Researcher: The target is a type II toxin-antitoxin system RelE/ParE family toxin from Pseudomonadota, possibly one domain of it: MPNLTFTERAQADMLQAWLYIADENLAAADGVLAAIERDAGALLLQPLMGRTRPELGRLVRSWPTSTPYILYYVSEKAGITVLRVLHHARDVRLASFDQ

The starting nanobody, numbered sequentially along its chain, is: QVQLVESGGGLVQPGGSLRLSCAASGSTSGILVRGWYRQAPGKQRELVAHITGNGRIKYADSVKGRFTISRDNAKNTVYLQMNSLKPEDTAVYYCNERNLLRILRSGGSEDGYQSWGQGTQVTVSS

Predicted starting complex, target first:
């Protein structure tokens, strides 16, 4: 079975996204994370669908989710590893992609 | 599956204090949010406070300044210190854990990504 893995930084990104929304609506915050996880699962089936992002790292790809957040990931034989989950307005050149 | 065991409820006079404890056993991987909800008779369950794995805390407006949530990672326990208690704080208090990486895999059911304690009664009365 292919694996979907979120790095420690990607998990922190998801928590920050959840916290931002949960101040106003816990169900909506849960829904955004569910959508992010669903979209990451779809990538697991076709991991080369994301746009290559060599400026962020040799094997890094990006995939816009159905939410305001973008997945930054690498594809490996065992599955995909999500490195970051960042809001589309964020300047990614200031973010780390190595964890 | 995580199991949550609450303790510390009871009867207190207005202005009194109680400390609730929620010990967790079992482990899950994921992004964990632990907290306390309460439900008064005839009311919907409402958030009282929660604390995240990285220490971010939120309180309901009605308890800010009076209640303090904290945790002891070594004991896998979350506490709710309740000071300056009022009759309107009377409710059953429930411990909760939310795993934010399991929401989709739970089929969208709250029971699949949340765990609840049995509840502990807090009664504030003369």
């Amino acid at each position: 079975m292919p694996n979907l893995t979120f790095t420690e930084r990607a998990q922190a990104d998801m928590l920050q996204a959840w916290l931002y929304i949960a101040d106003e609506n816990l169900a909506a915050a849960d829904g955004v994370l569910a959508a992010i996880e669903r979209d990451a699962g779809a990538l697991l089936l076709q991991p080369l669908m994301g746009r290559t992002r060599p400026e962020l790292g040799r094997l890094v790809r990006s995939w816009p989710t159905s939410t305001p957040y973008i997945l930054y990931y690498v594809s490996e034989k065992a599955g995909i590893t999500v490195l970051r989950v960042l809001h589309h307005a964020r300047d990614v050149r200031l973010a780390s992609f190595d964890q | 599956q995580v199991q949550l065991v609450e303790s510390g409820g009871g009867l207190v006079q207005p202005g009194g204090s109680l400390r609730l404890s929620c010990a967790a056993s079992g482990s899950t991987s994921g992004i964990l949010v632990r907290g306390w909800y309460r439900q008064a008779p005839g009311k919907q369950r409402e958030l009282v406070a929660h604390i995240t794995g990285n220490g971010r805390i939120k309180y309901a407006d009605s308890v800010k300044g009076r209640f303090t949530i904290s945790r002891d990672n070594a004991k896998n326990t979350v506490y709710l210190q309740m000071n300056s208690l009022k009759p309107e704080d009377t409710a059953v208090y429930y411990c909760n854990e939310r795993n934010l990486l399991r929401i989709l895999r739970s089929g969208g059911s709250e029971d699949g990504y949340q765990s609840w304690g049995q509840g502990t009664q807090v009664t504030v009365s003369s």

Modeller: All structures and binding effects here are presumably reasonable estimates from structure prediction, and none is measured.

Researcher: What does T52R do in the nanobody's CDR2?

Modeller: It is predicted to diminish binding. T52 rests against target L15 and L19, whereas the arginine variant has no reliable placement. A long, charged side chain probably suits those leucines poorly.

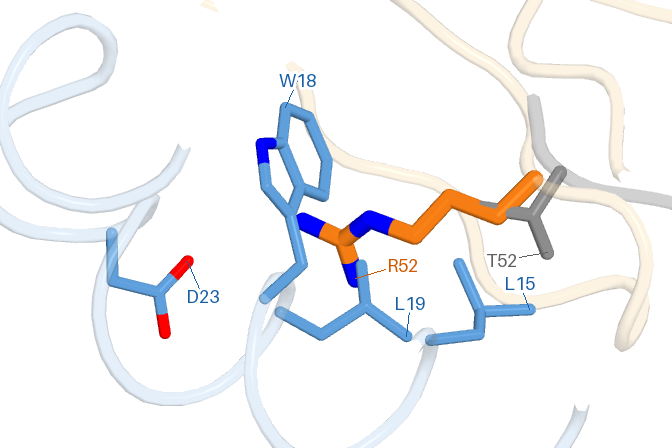
T52R laid onto the earlier pose, with the old side chain gray, the new one orange, and target L15, W18, L19 and D23 blue. These views use one predicted model apiece and draw its polar contacts as dashes; the text goes by what most predictions agree on, which may be fewer bonds.

Researcher: And T52V+R56G?

Modeller: The modelled interaction gets weaker, and the pose is uncertain. Both original residues touch target L19. Valine is close to threonine in size, while glycine removes a whole side chain, but their effects cannot be separated.

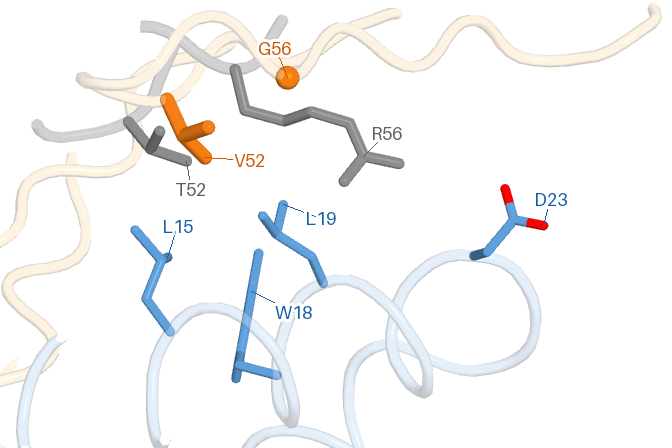
T52V+R56G near target L15, W18, L19 and D23.

Researcher: How does I31M+K58N+I103L fare?

Modeller: Predicted binding falls, with no dependable pose. Originally I31 meets target Q11 and L15, I103 meets D30 and A34, and K58 forms a salt bridge and a hydrogen bond with target D23. Neutral asparagine cannot keep that salt bridge, which is one possible cause.

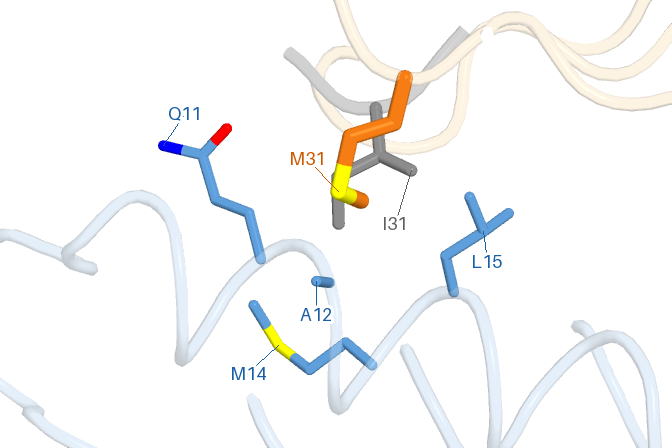
I31M beside target Q11, A12, M14 and L15.

Researcher: What about L100H+L101F in CDR3?

Modeller: The pair is predicted to diminish binding. L100 lies against target W18 and L33, and L101 against Q11 and M14. Polar histidine or bulky phenylalanine could disturb this largely hydrophobic patch, though the new arrangement is too uncertain to tell.

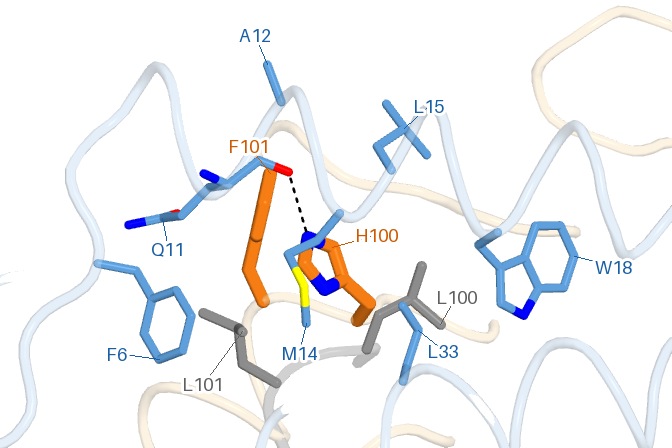
L100H+L101F among target F6, Q11, M14, L15, W18 and L33.

Researcher: What happens with I31R in CDR1?

Modeller: The modelled interaction weakens, and the nanobody has no clear position. Isoleucine offers target Q11 and L15 a compact nonpolar surface, which charged arginine presumably replaces poorly.

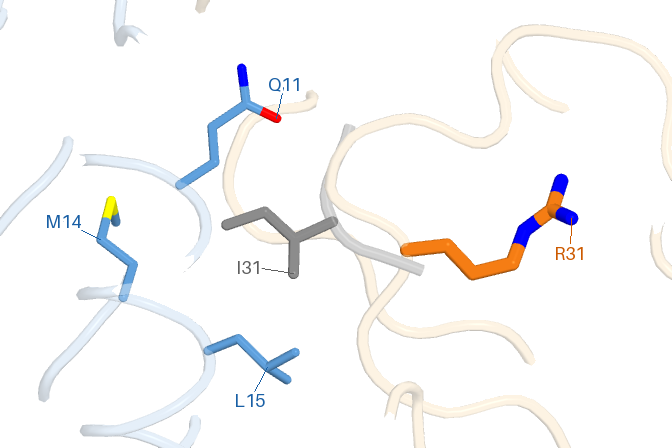
I31R near target Q11, M14 and L15.

Researcher: And T52G+L104R?

Modeller: Predicted binding is about unchanged, so the starting design stays. G52 gives up threonine's contacts with target L15 and L19, while R104 lies against target E37 and R38 as leucine does. Position 52 may tolerate shrinking better than growing, unless R104 masks a loss.

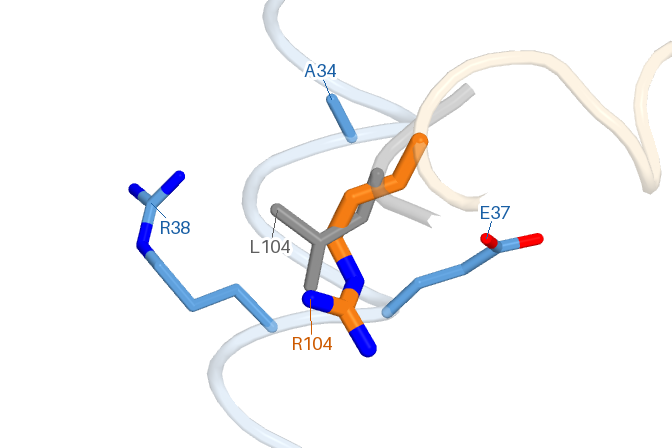
L104R beside target A34, E37 and R38.

Researcher: What comes of I31R+T52R+L101V?

Modeller: This is predicted to diminish binding, without a trustworthy pose. Both arginines replace neighbours of target L15, and each is unfavorable alone. That leaves little to learn about shortening L101 beside target Q11 and M14.

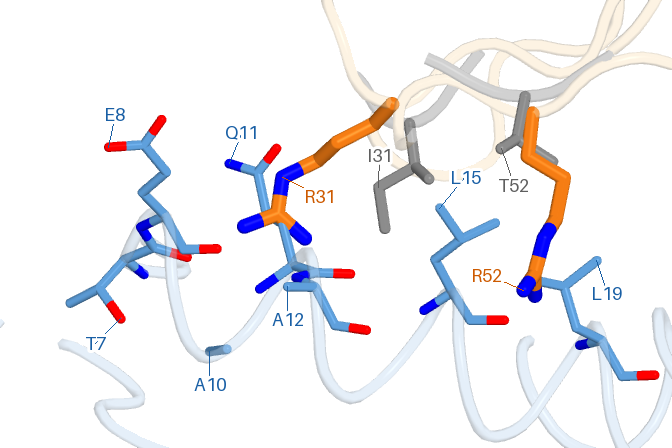
I31R+T52R laid onto the earlier pose, near target E8, Q11, A12, L15 and L19.

Researcher: How about I103R?

Modeller: The modelled interaction holds roughly steady, and the replacement is not kept. Isoleucine's contacts with target D30 and A34 give way to a glancing touch on E37. Positive charge near these acidic residues might offset the lost packing, but no salt bridge appears.

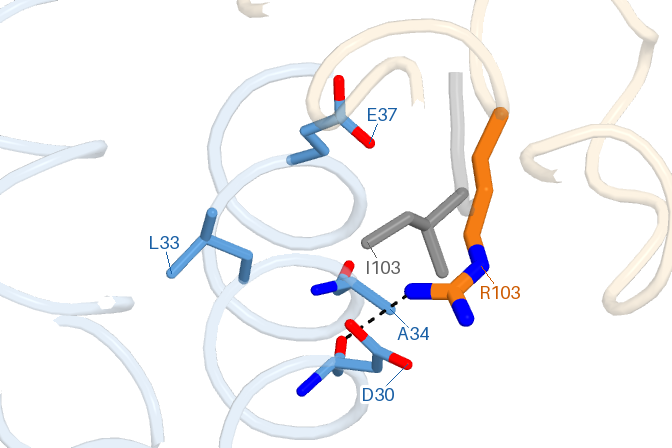
I103R near target D30, L33, A34 and E37.

Researcher: What does R56Y do?

Modeller: It is predicted to boost binding, making this the best design so far. Both side chains contact target L19, but an uncharged ring plausibly covers leucine better. Elsewhere, the backbone of nanobody I103 gains a hydrogen bond to target E37, while T52 loses touch with L19.

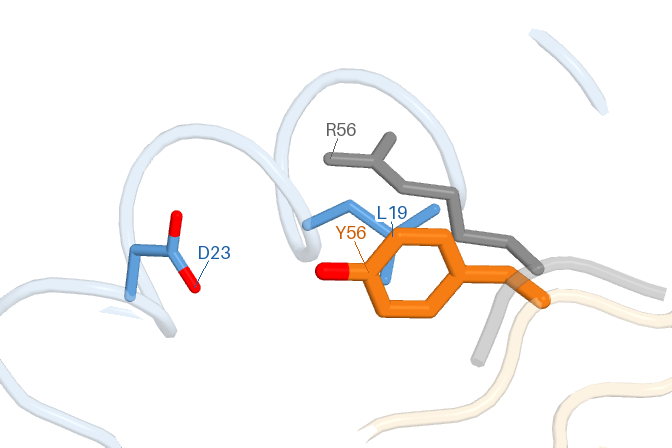
R56Y beside target L19 and D23.

Researcher: With Y56 in place, what about L100F+L101V+I103F?

Modeller: The modelled interaction gets weaker. F100 adds target L15 to its W18 and L33 contacts. However, V101 only grazes Q11, where leucine reaches target F6, Q11 and M14. F103 lies along L33, A34 and E37 but loses D30 and the backbone hydrogen bond. These losses may outweigh the gains, which include nanobody L104 reaching F6.

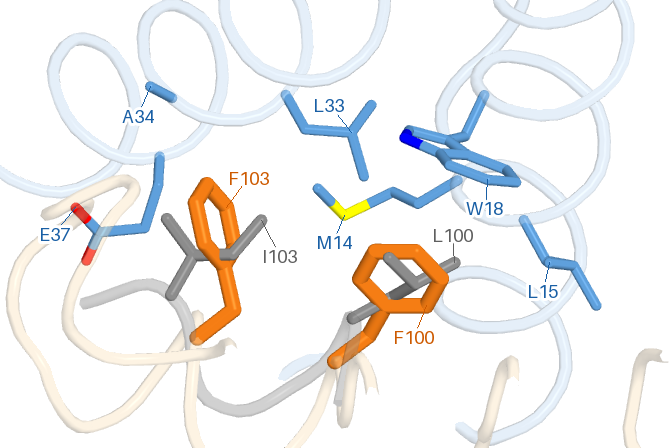
I103F and L100F, with the old binder laid onto the new pose, near target M14, L15, W18, L33, A34 and E37.

Researcher: And H50W+L101Q?

Modeller: Predicted binding drops. W50 keeps histidine's contact with target W18 and extends to A22 and L26. Polar Q101 leaves target F6 and M14, just brushing Q11 and E37, and nanobody I103 loses its backbone hydrogen bond. The larger ring's extra reach apparently does not compensate.

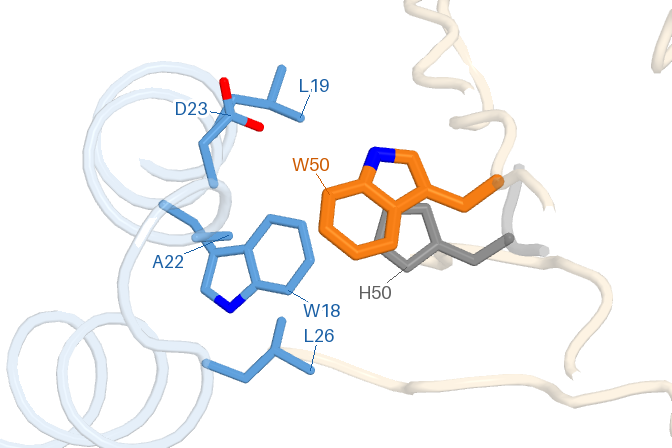
H50W near target W18, L19, A22, D23 and L26.

Researcher: What is the effect of L32H in CDR1?

Modeller: It is predicted to diminish binding. Neither residue makes lasting contact with the target, so the contacts do not explain this.

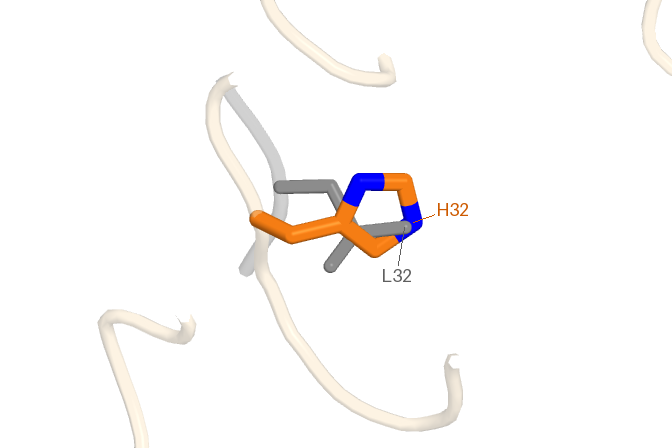
L32H, with no target residue close enough to be drawn.

Researcher: How does Y56R+L100I+L104I fare?

Modeller: The modelled interaction gets much weaker, and no convincing pose emerges. This undoes the favorable tyrosine beside target L19. It also changes the leucines against target W18 and L33 and against E37 and R38. Isoleucine branches nearer the backbone, so it may fit differently despite being equally hydrophobic.

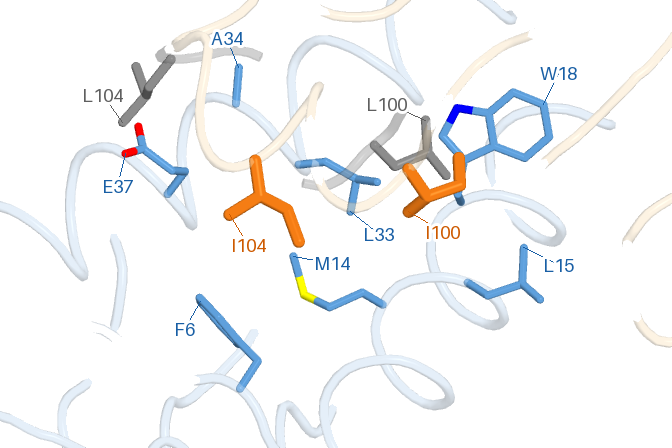
L100I and L104I near target F6, M14, L15, W18, L33, A34 and E37.

Researcher: What about L101I+Y113H?

Modeller: Binding is predicted to diminish. I101 retains target Q11 but loses F6 and M14. Y113 touches and hydrogen-bonds to target D30, whereas the shorter histidine merely skims E37. Nanobody I103 also loses its backbone hydrogen bond. Any of these could contribute, despite a new contact between framework L47 and target L26.

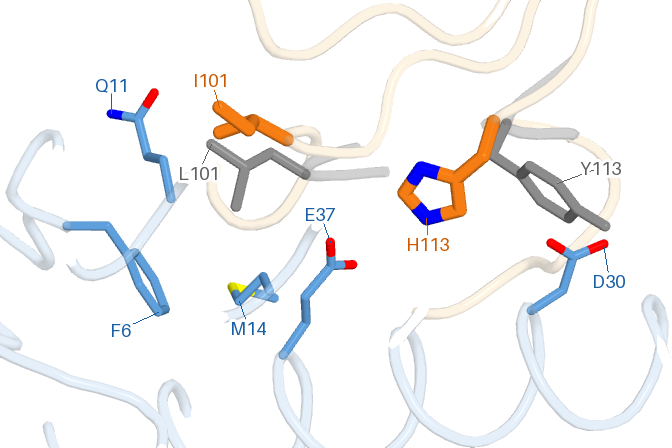
L101I+Y113H near target F6, Q11, M14, D30 and E37.

Researcher: And R102F+I103F?

Modeller: There is little predicted change, so R56Y alone remains the best design so far. Position 102 goes from grazing target E37 to bonding with it through the backbone. F103 keeps its own backbone bond and A34 contact, trading target D30 and L33 for E37 and R38. The exchange seems about even.

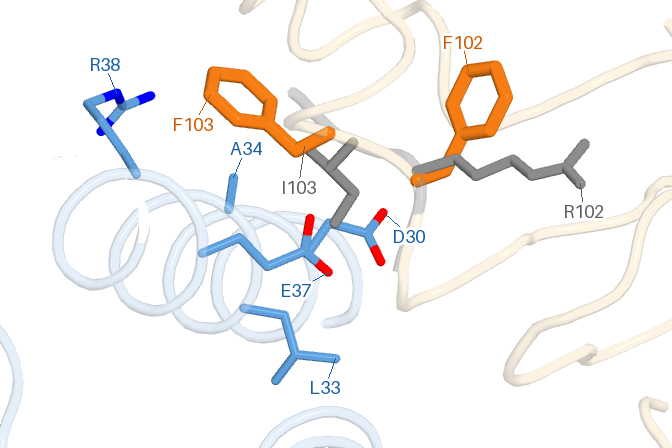
R102F+I103F beside target D30, L33, A34, E37 and R38.

Researcher: What happens with L100S+L101R+L104I?

Modeller: Predicted binding falls sharply, and the placement is unreliable. Small, polar serine replaces the leucine against target W18 and L33, and arginine replaces the one against F6, Q11 and M14. That probably strips away much hydrophobic packing. L104I, beside target E37 and R38, appears in both large declines, but never alone.

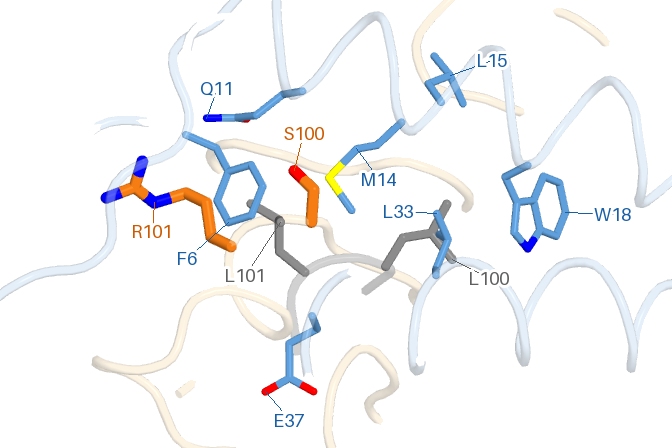
L100S and L101R among target F6, Q11, M14, L15, W18, L33 and E37.

Researcher: What does L32H+L100F+I103F do?

Modeller: The modelled interaction gets stronger, giving a new best design so far. The pose shifts, and F100 adds target M14 and L15 to W18 and L33. F103 lies along L33, A34 and E37, giving up D30 and its backbone bond. Nanobody Y113 gains a hydrogen bond to target W18, T52 regains L19, and L104 reaches F6, while L101 loses F6 and M14. The rings may fill the space between the target's helices better, but H32 still makes no steady contact, and no single replacement can take the credit.

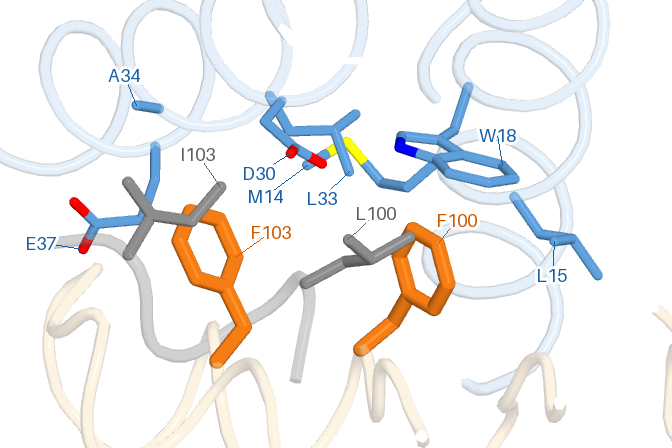
L100F and I103F among target M14, L15, W18, D30, L33, A34 and E37.

Researcher: On that design, what about L101V?

Modeller: Predicted binding stays about level, and it is not adopted. Leucine now touches only target Q11, which valine just brushes. Nanobody L104 picks up Q11 and M14, perhaps compensating. This variant differs from the unfavorable L100F+L101V+I103F step only by L32H, so that histidine seems to help here despite hurting alone.

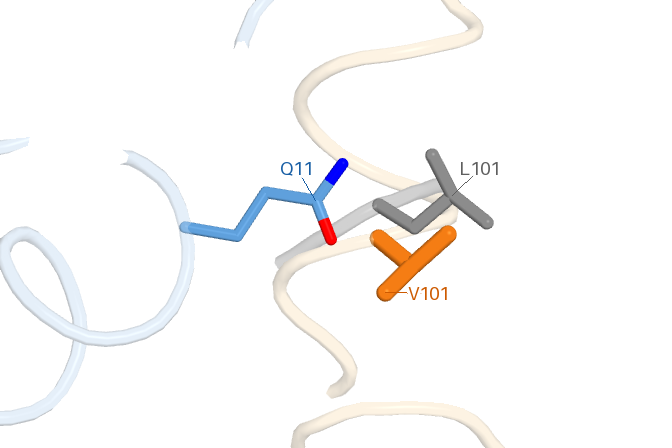
L101V beside target Q11.

Researcher: And L101V+G112A?

Modeller: Together they are predicted to boost binding, and both are kept. V101 again only grazes target Q11, and neither glycine nor alanine at 112 holds a target contact. Since L101V alone changes little, the gain points to G112A, at least alongside valine. Alanine might stiffen CDR3, though the contacts offer no explanation.

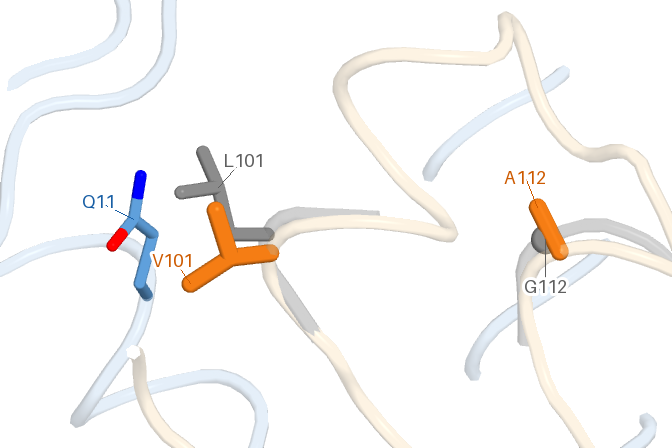
L101V+G112A, with target Q11 drawn.

Researcher: Which design comes out best overall?

Modeller: The one carrying L32H+R56Y+L100F+L101V+I103F+G112A. It has a confidently modelled interface and is predicted to bind far more strongly than the start.

Its sequence is: QVQLVESGGGLVQPGGSLRLSCAASGSTSGIHVRGWYRQAPGKQRELVAHITGNGYIKYADSVKGRFTISRDNAKNTVYLQMNSLKPEDTAVYYCNERNFVRFLRSGGSEDAYQSWGQGTQVTVSS

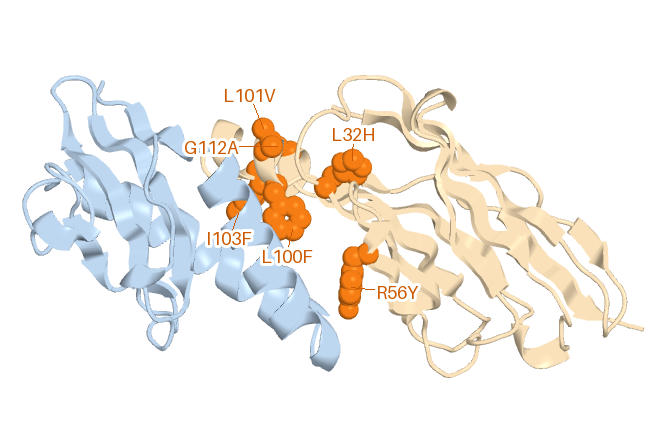
The whole final complex, with the target pale blue, the nanobody pale orange, and side chains that differ from the start as orange spheres.

Researcher: What does this target want from a binder?

Modeller: The predictions favor hydrophobic cover for its helical face. Nanobody F100 sits centrally against target M14, L15, W18 and L33, with V33, H50 and R98 also around W18. F103 covers target L33, A34 and E37, and L104 reaches F6, M14 and E37. These two phenylalanines are favored in combination with H32. Compact I31 and T52 suit target L15, aromatic Y56 suits L19, and framework Y37 and L47 meet L26.

Polar partners complete the modelled interface: K58 pairs with target D23, R98 pairs with D30, and Y113 hydrogen-bonds to W18 and D30.

The predictions argue against arginine at 31 or 52. From combined replacements, they more tentatively discourage polar residues at 100 and 101, isoleucine at 100 or 104, and losing K58 or Y113. Positions 32 and 112 appear to matter without touching the target, so they are best judged together with the surrounding loops.